# Nanobody variants against a DUF551 domain-containing protein

The target is a DUF551 domain-containing protein from Phyllobacteriaceae.

Target sequence: MEPGVLPGVPSVHGGDEMAARQPIETAPKDGSKVTVYWKDSNGVINESIAQYRDAGWWTYIDSDTQKRVEPTSWRPTSEDSDDE

Starting nanobody, numbered sequentially along the chain: DVQLVESGGGLVQPGGSLRLSCAASGFALSRALTGWFRQAPGKEREFIGAIAANGYNKYYADSEQGRFTISRDNSKNTLYLQMNSLRPEDTAVYYCAKIRSSYGGYIGVEMVDYWGQGTLVTVSS

Predicted structure:
Amino acid sequence: MEPGVLPGVPSVHGGDEMAARQPIETAPKDGSKVTVYWKDSNGVINESIAQYRDAGWWTYIDSDTQKRVEPTSWRPTSEDSDDE
Amino acid sequence: DVQLVESGGGLVQPGGSLRLSCAASGFALSRALTGWFRQAPGKEREFIGAIAANGYNKYYADSEQGRFTISRDNSKNTLYLQMNSLRPEDTAVYYCAKIRSSYGGYIGVEMVDYWGQGTLVTVSS
């Protein structure tokens, strides 16, 4: 799941996932879901869960619908954001 | 009878962290675009970030430079803002908001249906 991720350093509070952003070119293209980033034309930073397929990156609009996006960076998806 | 109640504001030193909470009632977070805005003294209220109803998409103002993280707990119907590496210029009243929709990716105060009362964050040594 985390190919090409730099070796782990002692984690800092919440910052490790943000500091682990990598250029999108290093992201796994095996269909695994990862967190991707891009800046839209309004200057807003978009973060989404996406997967690579059909020669492109796809994010969810809803549970049944995906949309093609062009991210510039990525990180492994964090497991610690929800019910904790 | 939509309500949004913020909590967690307070005094924090520069470089510190703070987590704000927003308890929502009258609607489910999983069915709405919700987010955070702030208003510093003498400034206009500005967008910080939002999370889509689907939970897959989040939006952040570029000015935060990755220091803030939005999350939510659907079982408690509560929205969170984790703020790290705080600076004196982050001093503001922070507002939780139910947002009608984004227009072409734009999220501004004119898109907000309901505001919370706000919680004050003061960053000072």

All structures are computed, and each change in binding reflects how a prediction model scores that variant's interface, with nothing measured.

## Step 1: Asn57→Leu

Asn57→Leu, in the binder's CDR2, is predicted to diminish binding. Asparagine hydrogen-bonds to target strand residues Ser48 and Thr59 and to the backbone of target Tyr60. Leucine instead rests against target Trp38 and Ser48 in a shifted pose, and this nonpolar contact seems a poor substitute for the polar network. The starting design remains the reference.

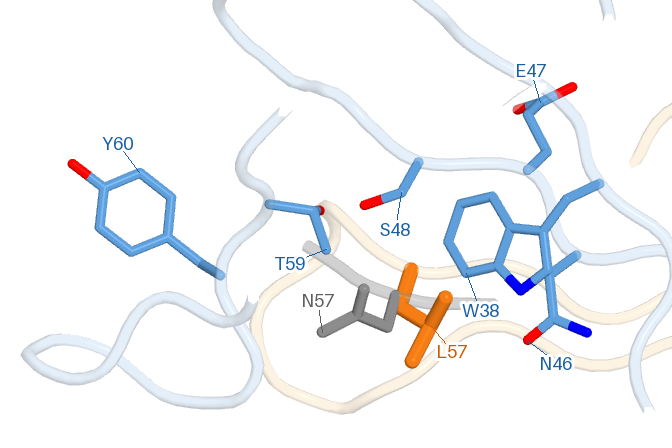
Asn57→Leu, with the old side chain gray, the new one orange and target residues, including Trp38, Ser48, Thr59 and Tyr60, blue. These views use one predicted model apiece and draw its polar contacts as dashes; some don't hold up in repeat predictions, and the text doesn't count them.

## Step 2: Gly105→Tyr

With Gly105→Tyr in CDR3, predicted binding is essentially unchanged. Glycine only grazes target Asp40, Asn42 and Val44. The tyrosine backbone gains a hydrogen bond to Asn42, but binder Gly104 loses its own, and binder Asn57 lets go of target Thr59. Gain and losses may cancel, and the edit is dropped.

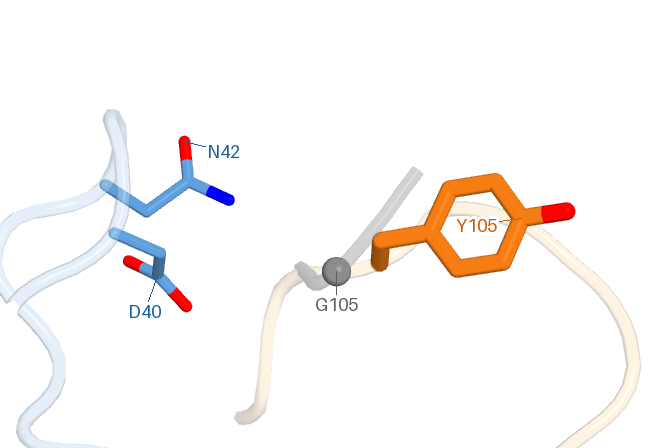
Gly105→Tyr beside target Asp40 and Asn42.

## Step 3: Ala28→Thr

The CDR1 edit Ala28→Thr leaves computed binding about level. Neither residue keeps in contact with the target, so the added hydroxyl has no evident partner there. The reference retains alanine.

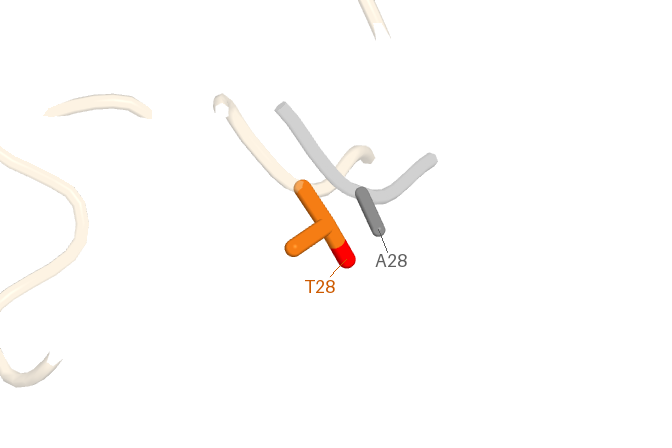
Ala28→Thr, with no target residue near enough to draw.

## Step 4: Ile107→Phe

The modelled interface improves with Ile107→Phe in CDR3. Isoleucine has no lasting target contact, whereas phenylalanine settles against target Val44 as the pose adjusts. The larger ring probably reaches a hydrophobic spot on this strand that isoleucine misses. This variant becomes the reference.

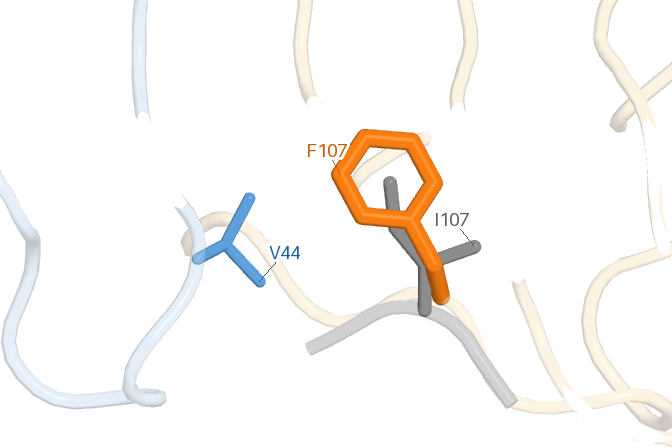
Ile107→Phe next to target Val44.

## Step 5: Tyr59→Arg

Computed binding goes down sharply with Tyr59→Arg in CDR2. Tyrosine lies across target Val44 and Asn46. Arginine still meets Val44 and hydrogen-bonds to Asn46, but the pose moves, parting binder Phe107 from Val44 and binder Asn57 from the target Tyr60 backbone. A flexible, charged chain may support the surrounding contacts less well than a flat ring. Tyr59 stays.

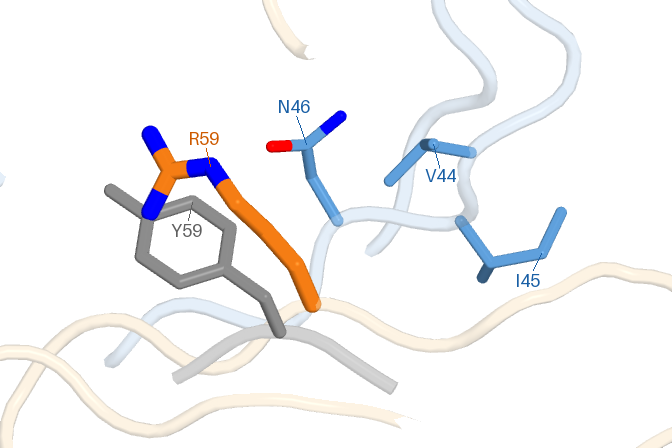
Tyr59→Arg with target Val44, Ile45 and Asn46.

## Step 6: Asn54→Met, Asn57→Lys, Lys58→Asn, Phe107→Tyr

Combining Asn54→Met, Asn57→Lys and Lys58→Asn in CDR2 with Phe107→Tyr in CDR3 is far inferior by the score. Methionine loses the hydrogen bond that Asn54 makes to the target Tyr60 backbone. Lys57 abandons target Ser48, Thr59 and Tyr60 for Trp38 and Asn46. Asn58 keeps the backbone pairing with target Glu47 but trades a salt bridge for a hydrogen bond, while Tyr107 still covers target Val44.

In the altered pose, binder Tyr56 also stops packing against target Ile49. Disruption of CDR2 is the likely cause, though no single edit can be blamed. None is kept.

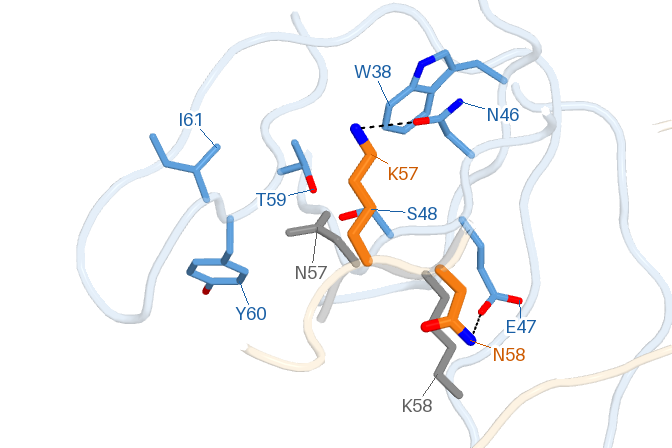
Asn57→Lys and Lys58→Asn among target residues including Trp38, Asn46, Glu47 and Ser48.

## Step 7: Gly105→Pro

Gly105→Pro in CDR3 makes no clear difference to predicted binding. Like glycine, proline only skims target Asp40, Asn42 and Val44. The pose changes, removing binder Tyr56's packing against target Ile49 and binder Gly104's hydrogen bond to Asn42, apparently at little cost. The reference stands.

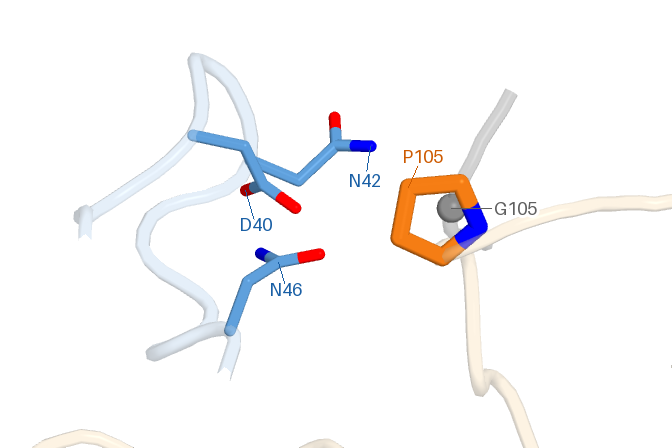
Gly105→Pro near target Asp40, Asn42 and Asn46.

## Step 8: Asn54→His

By the score, Asn54→His in CDR2 is on a par with the reference. The hydrogen bond to the target Tyr60 backbone gives way to packing against target Ile61 and Asp62 in a shifted pose. The ring's contact plausibly offsets the missing bond. The edit is not carried forward.

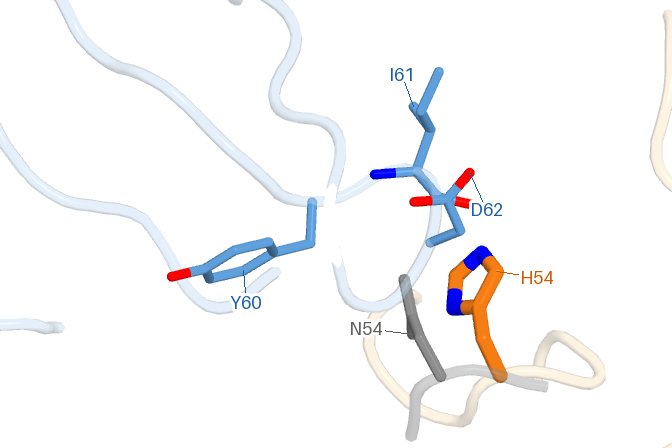
Asn54→His alongside target Tyr60, Ile61 and Asp62.

## Step 9: Asn57→Val, Tyr59→His, Gly105→His, Tyr106→Asn

With Asn57→Val and Tyr59→His in CDR2, plus Gly105→His and Tyr106→Asn in CDR3, the modelled interface deteriorates markedly. Valine cannot make asparagine's side-chain hydrogen bonds to target Ser48, Thr59 and Tyr60. His59 bonds to target Asn46 but lacks tyrosine's packing there and on Val44.

His105 bonds to target Asp40 and takes over Gly104's link to target Asn42, while Asn106 has no stable contact. The pose moves, bringing binder Ser71 against target Asp82. The CDR2 losses probably outweigh these gains, although the edits are not separated. The set is discarded.

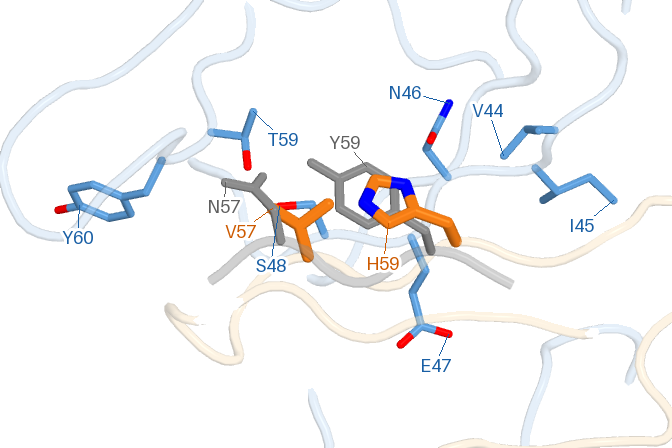
Asn57→Val and Tyr59→His with target residues including Val44, Asn46, Ser48 and Thr59.

## Step 10: Tyr106→Arg

After Tyr106→Arg in CDR3, computed binding holds roughly steady. The pose shifts, but either residue merely brushes target Asn42, and the new charge finds no salt bridge on the target. The reference keeps tyrosine.

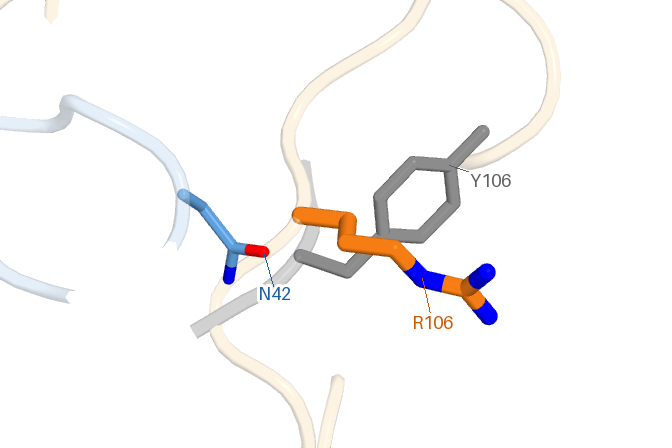
Tyr106→Arg near target Asn42.

## Step 11: Ala53→Gly

Ala53→Gly in CDR2 is predicted to boost binding. Neither residue has a persistent target contact, but the pose adjusts and binder Tyr56 gains a hydrogen bond to Lys33 in a target loop. Removing the methyl group may give CDR2 the room or backbone freedom to seat that tyrosine better. Gly53 joins Phe107 in the reference.

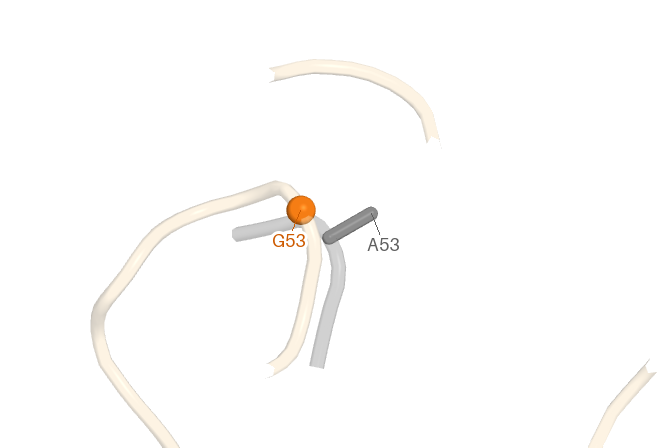
Ala53→Gly, with no target residue close enough to show.

## Step 12: Ala28→Thr, Ala52→Ser, Ser102→Ile, Gly104→Asp

When Ala28→Thr in CDR1, Ala52→Ser in CDR2, and Ser102→Ile and Gly104→Asp in CDR3 arrive together, computed binding goes up. Positions 28, 52 and 102 make no sustained target contact before or after. Gly104 by now only grazes target Asn42, whereas Asp104 hydrogen-bonds to it through its own backbone. A less flexible CDR3 could explain the gain, but the credit cannot be assigned to one edit. All four enter the reference.

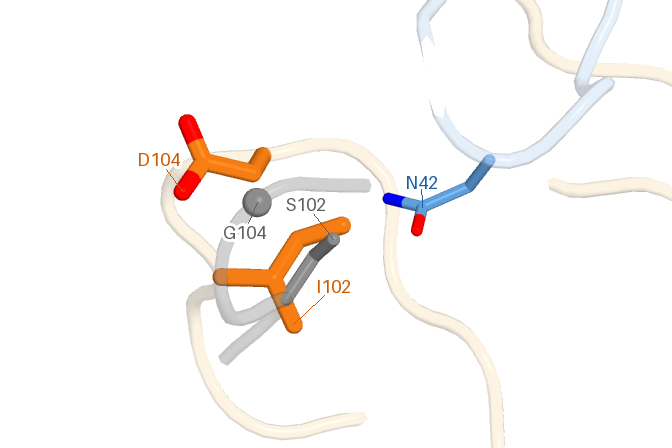
Gly104→Asp and Ser102→Ile with target Asn42.

## Step 13: Gly55→Gln, Tyr56→Trp, Tyr59→Trp, Tyr103→Leu

Gly55→Gln, Tyr56→Trp and Tyr59→Trp in CDR2, with Tyr103→Leu in CDR3, leave predicted binding about the same. Trp56 loses the hydrogen bond to target Lys33 but preserves backbone pairing with target Ile49 and packing against target Lys33, Ile49 and Tyr60, adding Thr59. Trp59 covers target Val44 and bonds to Asn46, while binder Phe107 comes off Val44.

Positions 55 and 103 have little or no target contact either way. Large aromatic rings seem acceptable at 56 and 59, at least in this combination. The reference is unaltered.

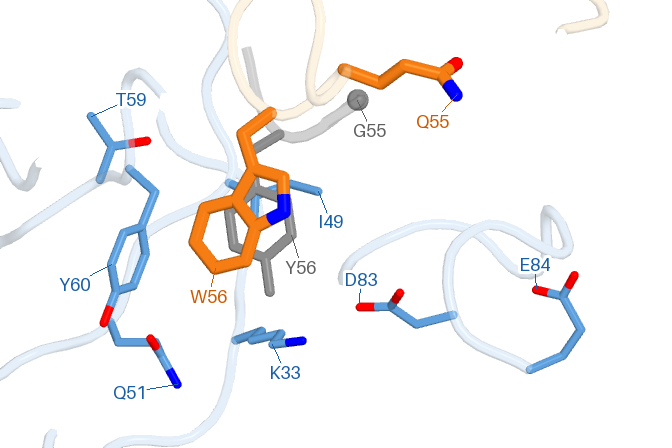
Tyr56→Trp and Gly55→Gln amid target residues including Lys33, Ile49, Thr59 and Tyr60.

## Step 14: Tyr106→Thr

Tyr106→Thr in CDR3 is neither clearly superior nor inferior by the score. Threonine has the same glancing contact with target Asn42 as tyrosine. Together with the arginine variant, this suggests that side chain 106 contributes little to the interface. The edit is set aside.

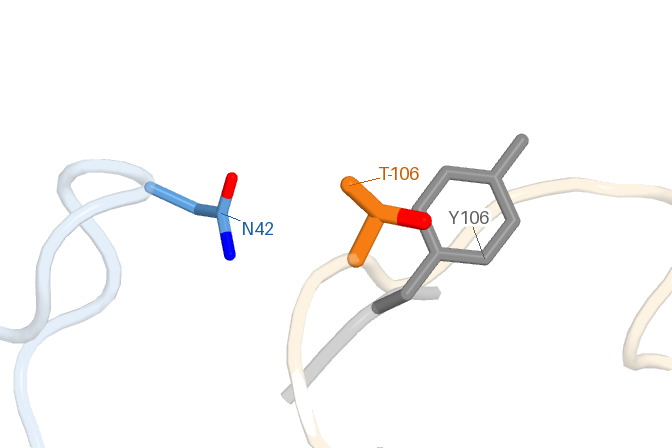
Tyr106→Thr beside target Asn42.

## Step 15: Asn54→Asp

With Asn54→Asp in CDR2, predicted binding is reduced. The hydrogen bond to the target Tyr60 backbone disappears, leaving only faint contact with target Tyr60, Ile61 and Asp62. Aspartate lacks the amide's hydrogen-bond donor and, unlike histidine, gains no packing in return. Its charge may also be unwelcome beside target Asp62. Asn54 is retained.

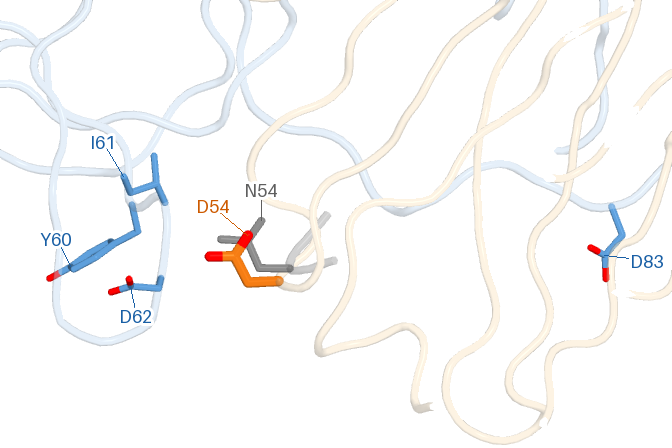
Asn54→Asp with target Tyr60, Ile61, Asp62 and Asp83.

## Step 16: Gly55→Tyr, Tyr56→Leu, Tyr59→Thr, Gly105→Glu

Gly55→Tyr, Tyr56→Leu and Tyr59→Thr in CDR2, with Gly105→Glu in CDR3, are predicted to diminish binding greatly. The variant cannot be placed reliably on the target, so there are no new contacts to explain the result. Removing the rings that cover target Lys33, Ile49 and Tyr60, and Val44 and Asn46, is a plausible cause, but the glycine replacements may contribute. The edits are rejected.

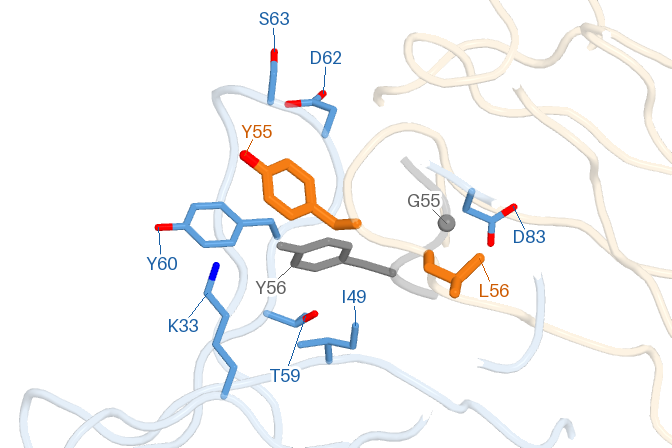
Tyr56→Leu and Gly55→Tyr with target residues including Lys33, Ile49, Tyr60 and Asp83.

## The resulting design and what the target favors

The best design is the reference from step 12, far superior to the start by the score and with a confidently predicted interface. It carries Ala28→Thr, Ala52→Ser, Ala53→Gly, Ser102→Ile, Gly104→Asp and Ile107→Phe.

Final nanobody: DVQLVESGGGLVQPGGSLRLSCAASGFTLSRALTGWFRQAPGKEREFIGAISGNGYNKYYADSEQGRFTISRDNSKNTLYLQMNSLRPEDTAVYYCAKIRSIYDGYFGVEMVDYWGQGTLVTVSS

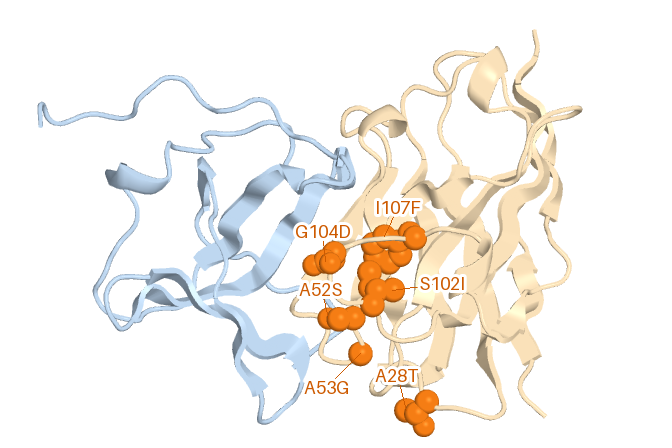
The whole final complex, with the target pale blue, the binder pale orange and side chains that differ from the start as orange spheres.

The predictions favor a binder that lays CDR2 along the target's strands, pairing the backbones of binder Tyr56, Lys58 and Tyr60 with target Ile49, Glu47 and Ile45, respectively. Complementary charges surround this core: binder Lys58 meets target Asp80 and Asp82, while framework Arg72 and Asp62 meet target Asp83 and Lys39. No step tests these salt bridges alone.

On the binder, the favored side chains are large aromatics at 56 and 59, a hydrogen-bonding asparagine at 57, asparagine or histidine at 54, and glycine at 53. Phenylalanine at 107 joins Tyr59 and framework Phe47 around target Val44, and the backbone at 104 reaches target Asn42. Positions 28, 105 and 106 tolerate the single edits tried. The predictions argue against leucine at 57, arginine at 59, a negative charge at 54, and combinations that strip CDR2 of its rings or hydrogen bonds.